# Nanobody substitutions against MsrA

The target is bacterial peptide methionine sulfoxide reductase MsrA.

Target sequence: MNEEVSVLAGGCFWGLEYLLSELSGVMKTEVGYLSGELENPKYEDVKTGRSGHVESVRARFNVDILSYSELLDYFFSIHDPTTYMRQMNDIGSQYRSVIFYMDDRQRMDALKAVDRAYKNWGKKIVTEIAPFKIFWLAEEYHQKYLIKNPGGYNCHYIRKF

Starting nanobody, numbered sequentially along its chain: QWQLVESGGGLVQAGGSLRLSCTASGFSVQYVPMGWYRQTAGNEREWVAFIYPIGAGTYADSVKGRFTISRDNAKNTVYLQMNSLKPEDTAVYYCAAKVIFMGGNLTERDYWGQGTPVTVSS

Predicted complex (target, then binder):
């Protein structure tokens, strides 16, 4: 079984995780924080918007079913990548759009995916493309939140271009 | 060709239990959200339970605590264990797979089994 890992940020990780879990080929997800300098961050630190951390989803997927490029195209269809430091009604740096790449191939695929996303959105894509360093696992309460709590807060949806 | 085949339905007295099975062919159940809907005559299909590849199951309020969904990857089968059955659980139960692909374009497809009738007598 060939597996790959992605780390993506695109607004509140509850909705992002939920929609990623619906994509065929995704086998595991974890929600967490990264990119800021604060070690061992907690949700209360991150929600201030001042920690530098971003809410993110780490996903493991089967590359025989789903390529990283396809995952990125889906990512750009399930959140708005054109708004600085916000996702819909969620305002703050913790909600910014980021692709955290694991290697040079992922970085190149991310650059190409941004070009494709521009064609669909018709606007500048503000998604950051940054190297992955460390993933701080979020509190268990946040893991798989919308699966555990159907009807919970969710501002993510699938767009069709 | 993707197929879903349900089994395990039947007649049972109120308070009893049944275990429904849904065996998939053409794809592996471990990579696709799958679950169960039910339908009574003259009504739309009602969501009952779903299991996601990432592990957790989710349930309609009417069945929480009584029904359990599970997956056996080796048998490529999803199960619905129905306990403490009530006459209002009487319905045709359908297995469903909700598939989202990104191929060249985003594609959403629903696959359904033939249905397995469940009757709960009082």

Structures and outcomes alike are computed, so a prediction decides each comparison and nothing is measured.

## 1. T58V

Q: Is T58V, in CDR2, predicted to favour binding or disfavour it?

A: It strongly disfavours it, so the starting design remains the parent, the best design so far. Binder Thr58 rests against target Ile147 and hydrogen-bonds to its backbone. Valine is similar in shape but lacks the hydroxyl, and the candidate cannot be placed reliably on the target. Losing that bond is the likely cause.

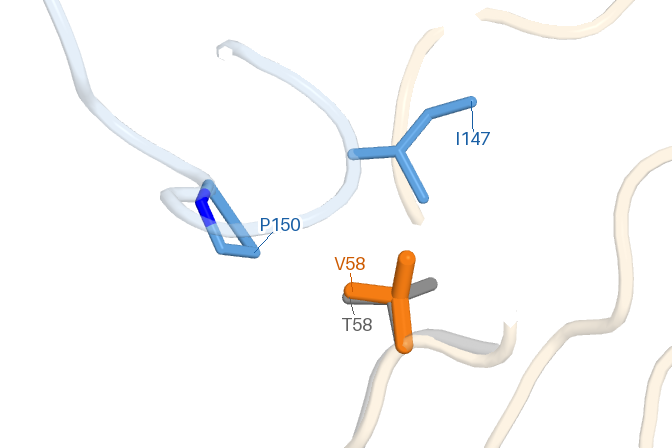
T58V laid onto the parent's pose, with the old side chain grey, the new one orange, and target Ile147 and Pro150 blue. The close-ups each come from a single predicted structure, whose polar contacts are dashed; the text follows the consensus of the predictions, so the two can differ.

## 2. L106N

Q: Where does the CDR3 candidate L106N stand relative to the parent in predicted binding?

A: Far behind. Binder Leu106 sits against target Tyr74, Ile158 and Lys160, whereas asparagine yields no dependable pose. A polar amide probably suits these ring and hydrocarbon surfaces poorly.

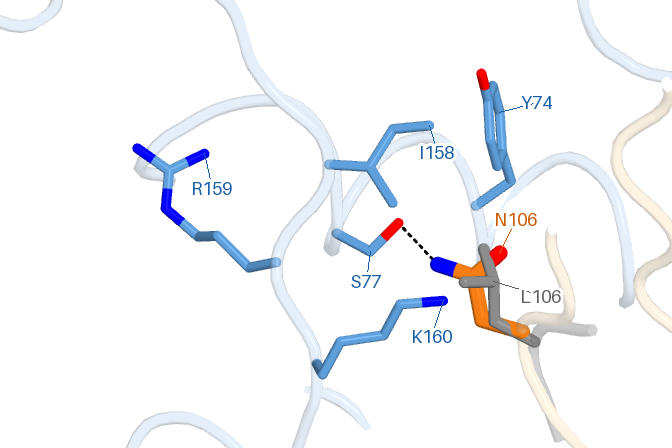
L106N among target residues including Tyr74, Ile158 and Lys160.

## 3. Y31A

Q: What does Y31A, in CDR1, do to predicted affinity?

A: It lowers it sharply. Binder Tyr31 lies against target Met27, Asn62 and Ile65, hydrogen-bonds to Asn62, and makes a backbone-to-backbone bond with Gly25. With alanine, the nanobody's placement becomes uncertain. Alanine could still make the backbone bond, which suggests that the missing side chain is what matters.

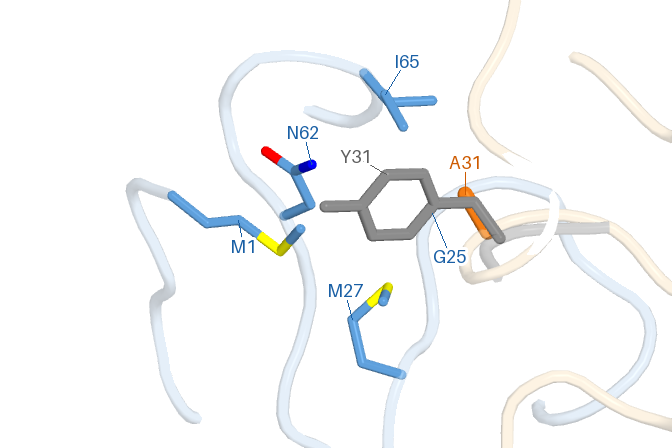
Y31A near target Gly25, Met27, Asn62 and Ile65.

## 4. Q30R

Q: Suppose Q30R is swapped into CDR1. Would that be an upgrade for predicted binding?

A: No, a large downgrade. Binder Gln30 has no consistent contact with the target, yet arginine, longer and positively charged, leaves the complex without a reliable pose. The contacts do not explain this result.

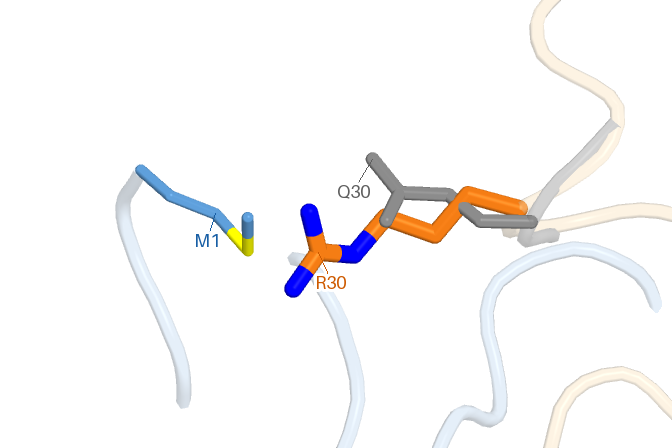
Q30R laid onto the parent's pose, with target Met1.

## 5. Y52W

Q: Does Y52W, in CDR2, favour or disfavour modelled binding?

A: It heavily disfavours it. Binder Tyr52 touches target Tyr18 and Ile147 and hydrogen-bonds to Tyr18. The candidate has no trustworthy placement. Tryptophan is still aromatic, but it lacks the hydroxyl, and its double ring may be too broad for this spot.

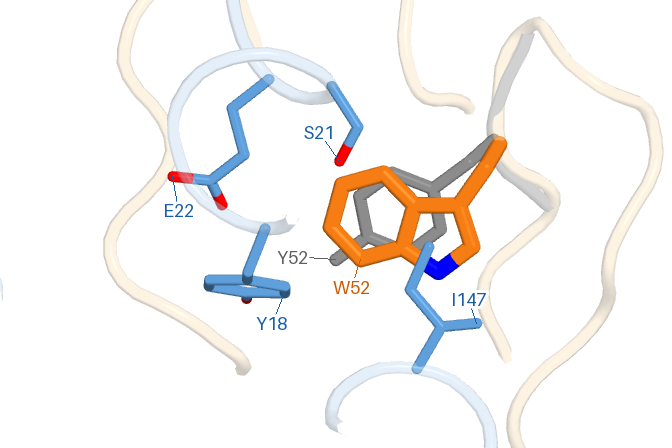
Y52W overlaid on the parent's pose, with target Tyr18, Ser21, Glu22 and Ile147.

## 6. M102K

Q: How does the CDR3 candidate M102K compare with the parent in predicted binding?

A: It falls far behind. Binder Met102 nestles against target Glu70, Asp73 and Tyr74. Two acidic neighbours might seem to invite lysine, but no convincing complex emerges. The site may need close, uncharged packing, with too high a cost for partly burying a charge.

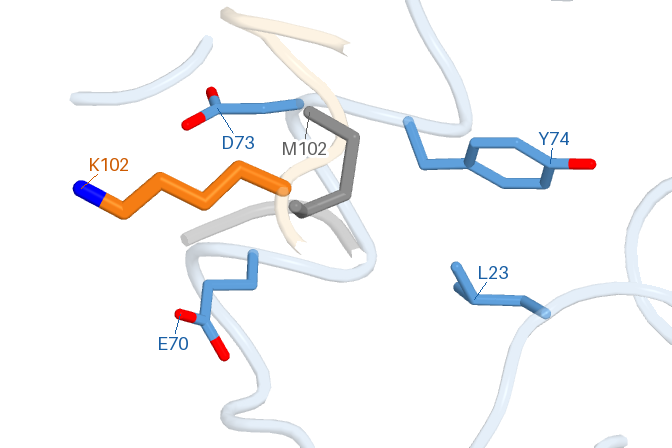
M102K with target Leu23, Glu70, Asp73 and Tyr74.

## 7. M102F

Q: What is M102F expected to do to affinity?

A: Lower it greatly. Phenylalanine keeps binder position 102 hydrophobic, yet methionine's fit against target Glu70, Asp73 and Tyr74 gives way to an uncertain pose. A rigid ring probably cannot follow the same path as a slender, flexible chain.

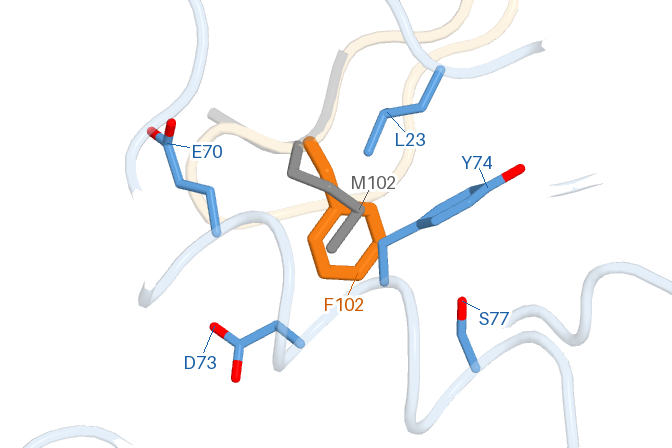
M102F beside target Leu23, Glu70, Asp73, Tyr74 and Ser77.

## 8. M102L

Q: Suppose the substitution is M102L. Is that a predicted upgrade for binding?

A: No, a steep downgrade. Leucine is close to binder Met102 in size and hydrophobicity, but it too leaves the nanobody without a reliable placement. This suggests that shape matters beside target Tyr74, where a branched chain may fit poorly.

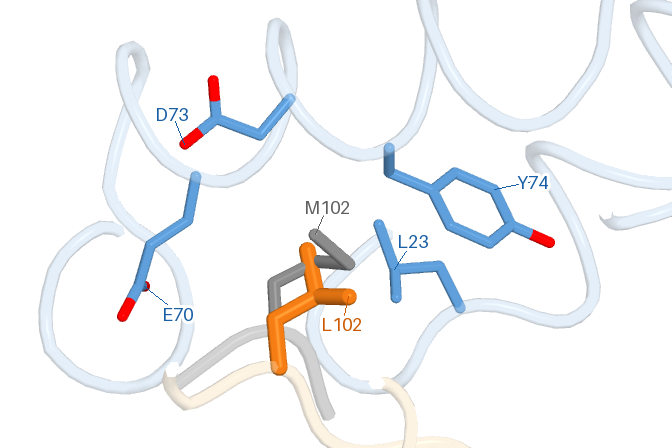
M102L with target Leu23, Glu70, Asp73 and Tyr74.

## 9. I100V

Q: Is I100V, in CDR3, predicted to favour binding or disfavour it?

A: It strongly disfavours it. Binder Ile100 presses against target Glu22, Leu23 and Tyr74 while its backbone hydrogen-bonds to Ser24. Valine is only one carbon smaller, yet gives no dependable pose. That carbon may be needed to fill the site and steady the loop.

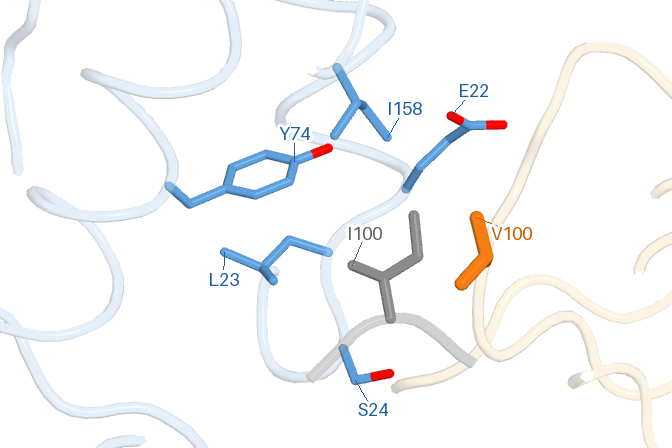
I100V laid onto the parent's pose, near target Glu22, Leu23, Ser24 and Tyr74.

## 10. I54L

Q: Where does the CDR2 candidate I54L stand against the parent in computed binding?

A: Far behind. Binder Ile54 fits among target Ser21, Lys28, Thr29, Lys144 and Ile147, with a hydrogen bond from its backbone to Lys144. The leucine candidate cannot be positioned with confidence. The two side chains share a volume but branch at different carbons, so this crowded site probably selects for shape.

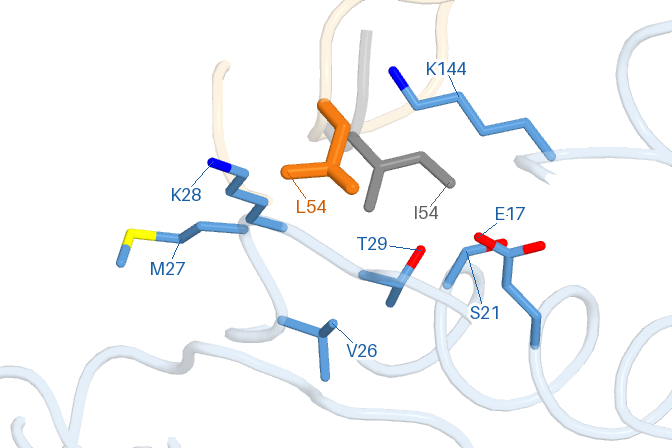
I54L overlaid on the parent's pose, among target residues including Ser21, Lys28, Thr29 and Lys144.

## 11. I100F

Q: What does I100F do to predicted affinity?

A: It lowers it sharply. Binder Ile100 fits against target Glu22, Leu23 and Tyr74, but phenylalanine gives no credible complex. Since the smaller valine also fares badly, the site appears to need a particular contour as well as hydrophobicity.

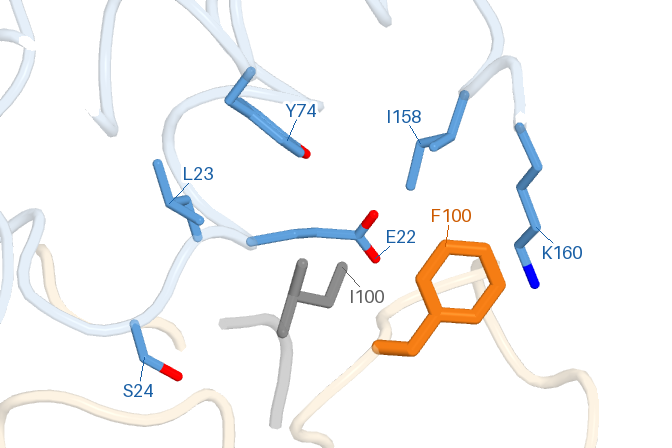
I100F laid onto the parent's pose, near target Glu22, Leu23, Tyr74 and Ile158.

## 12. E108A

Q: Suppose E108A goes into CDR3. Would predicted binding get an upgrade?

A: No, more of a wash. Binder Glu108 forms a salt bridge with target Lys160, while alanine makes no lasting contact. The bridge seems to add little, perhaps because water competes for both charges. The starting design is still the parent.

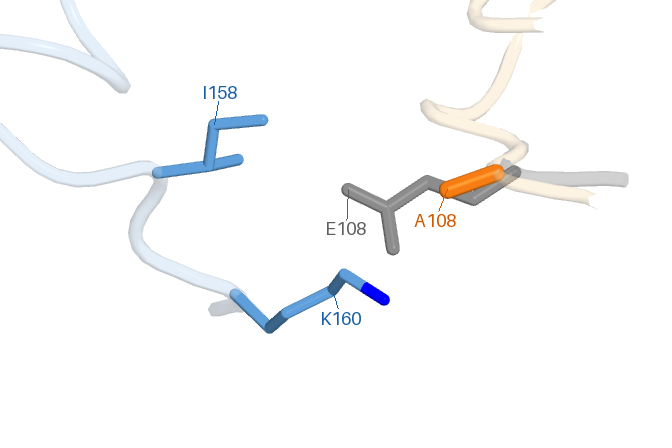
E108A with target Ile158 and Lys160.

## 13. G103R

Q: Does G103R, in CDR3, favour or disfavour modelled binding?

A: It favours it. Binder Gly103 only grazes target Glu70, whereas arginine hydrogen-bonds to the backbone of target Ile65. The long side chain probably adds an anchor beyond glycine's reach, and its charge suits the acidic neighbourhood. G103R is carried forward in the new parent.

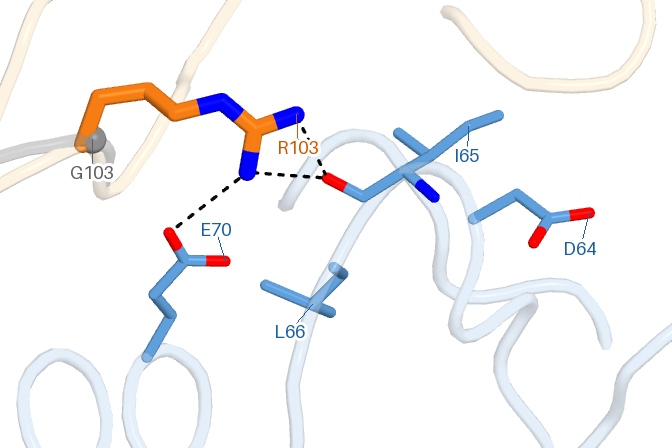
G103R with target Asp64, Ile65, Leu66 and Glu70.

## 14. T58N

Q: Where does the T58N candidate stand relative to the parent in predicted binding?

A: Ahead of it. Binder Asn58 preserves threonine's hydrogen bond to the backbone of target Ile147, and its packing shifts from Ile147 to Pro150. Together with the valine result, this suggests that the position needs a hydrogen-bond donor, and that asparagine presents one with a better fit. T58N joins G103R in the parent.

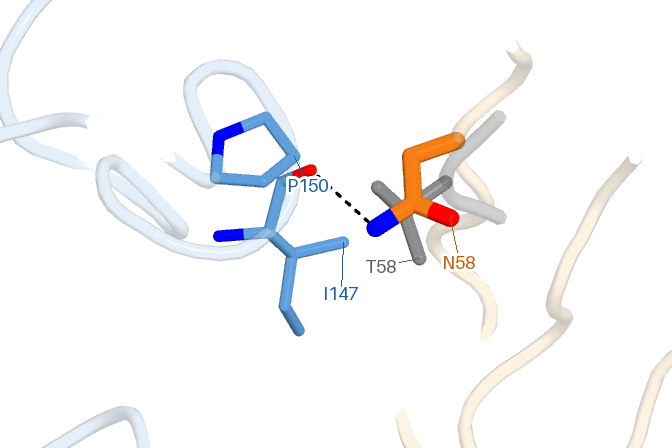
T58N beside target Ile147 and Pro150.

## 15. M102I

Q: What does M102I do to computed affinity?

A: It lowers it. Isoleucine at binder position 102 still meets target Glu70 and Asp73 but loses methionine's contact with Tyr74. The shorter, branched chain probably cannot span the site. Met102 stays.

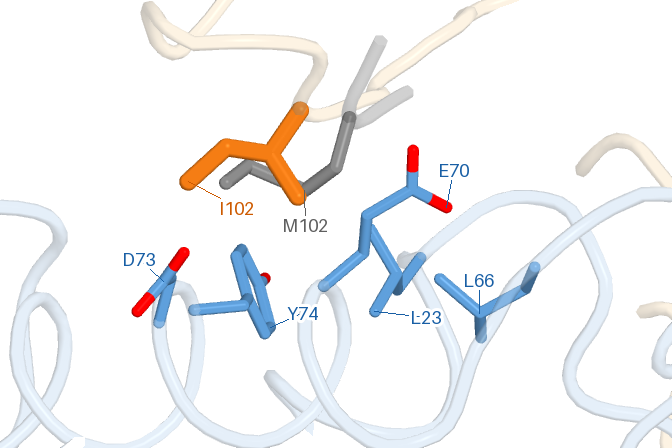
M102I with target Leu23, Leu66, Glu70, Asp73 and Tyr74.

## 16. N105G

Q: Suppose N105G is swapped into CDR3. Would that be an upgrade for predicted binding?

A: Yes, an upgrade. Neither asparagine nor glycine at binder position 105 touches the target consistently, but binder Met102 gains contact with target Leu66. The effect is probably indirect, with glycine's backbone freedom letting the loop settle more snugly. N105G is added to the parent.

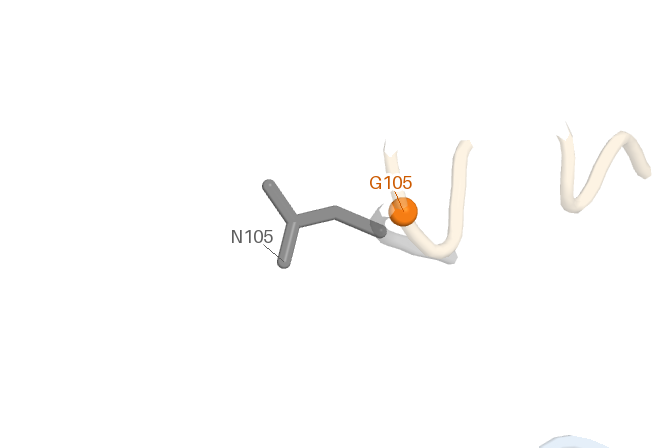
N105G, with no target residue close enough to be drawn.

## 17. I100H

Q: Is I100H predicted to favour binding or disfavour it?

A: It strongly disfavours it. Binder His100 retains the backbone hydrogen bonds to target Ser24 and the packing against Glu22 and Leu23, but no longer touches Tyr74. A flat, polar ring is probably a poor replacement for isoleucine's branched hydrocarbon. The parent is unchanged.

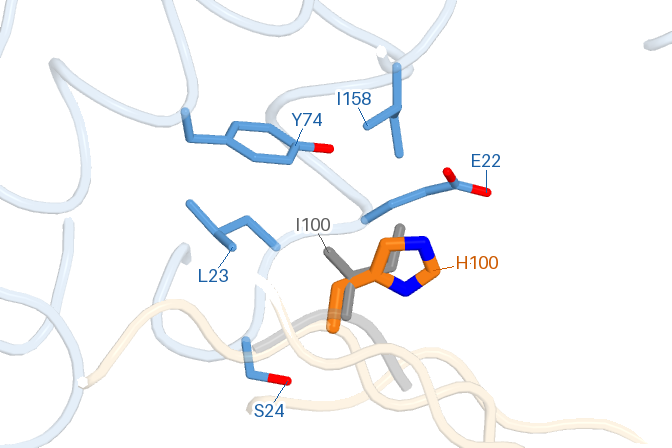
I100H with target Glu22, Leu23, Ser24, Tyr74 and Ile158.

## 18. I100W

Q: How does the I100W candidate compare with the parent in modelled binding?

A: It falls behind. Binder Trp100 still touches target Glu22 and Leu23, makes backbone bonds with Glu22 and Ser24, and reaches Ile158 and Lys160, but loses Tyr74. Elsewhere, binder Val99 and Phe101 gain contact with target Ser24, and binder Ile54 with target Thr29, while binder Glu108 loses its salt bridge to target Lys160. That bridge seems dispensable in E108A, so a poorer fit at Tyr74 is the likelier cause. Ile100 stays.

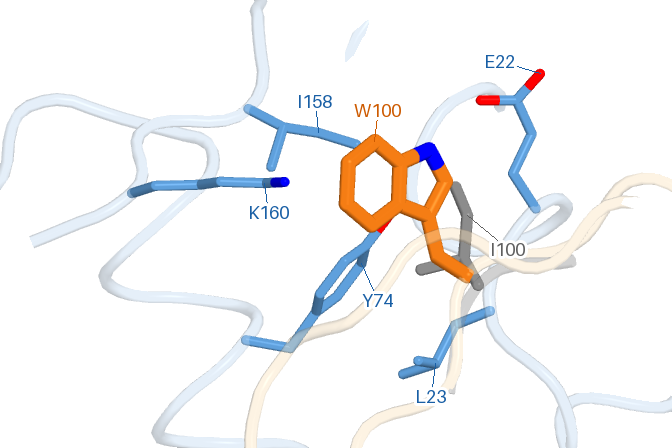
I100W with target Glu22, Leu23, Tyr74, Ile158 and Lys160.

## The best design and what MsrA wants

The best design carries T58N, G103R and N105G. It is predicted to bind far better than the starting nanobody, and its interface is modelled with confidence.

Final sequence: QWQLVESGGGLVQAGGSLRLSCTASGFSVQYVPMGWYRQTAGNEREWVAFIYPIGAGNYADSVKGRFTISRDNAKNTVYLQMNSLKPEDTAVYYCAAKVIFMRGGLTERDYWGQGTPVTVSS

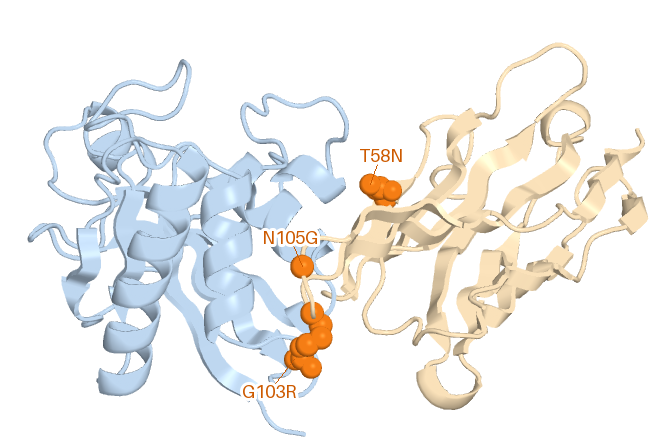
The whole final complex, with the target pale blue, the binder pale orange, and T58N, G103R and N105G as orange spheres.

The predictions favour closely fitted hydrophobic side chains in CDR3, gathered around target Tyr74: isoleucine at binder position 100, flexible, unbranched methionine at 102, and leucine at 106. Glycine is preferred to asparagine at 105, probably for the loop's shape. Arginine is favoured at 103, and in the final model it both bonds to the backbone of target Ile65 and forms a salt bridge with target Glu70. The salt bridge from binder Glu108 appears optional.

In the other loops, the predictions favour tyrosines at binder positions 31 and 52, which combine packing with hydrogen bonds to target Asn62 and Tyr18, respectively. They also favour isoleucine at 54 and a compact hydrogen-bond donor at 58 facing the backbone of target Ile147, with asparagine the best of those tried.

The changes to avoid in the binder, on these predictions, are removing the donor at 58, trimming Tyr31, enlarging Tyr52, putting arginine at 30, and bringing polar groups into 100, 102 or 106 or aromatic rings into 100 or 102. Even conservative substitutions such as I54L, I100V and M102L carry large predicted costs, which suggests that this surface needs the right shape as much as the right chemistry.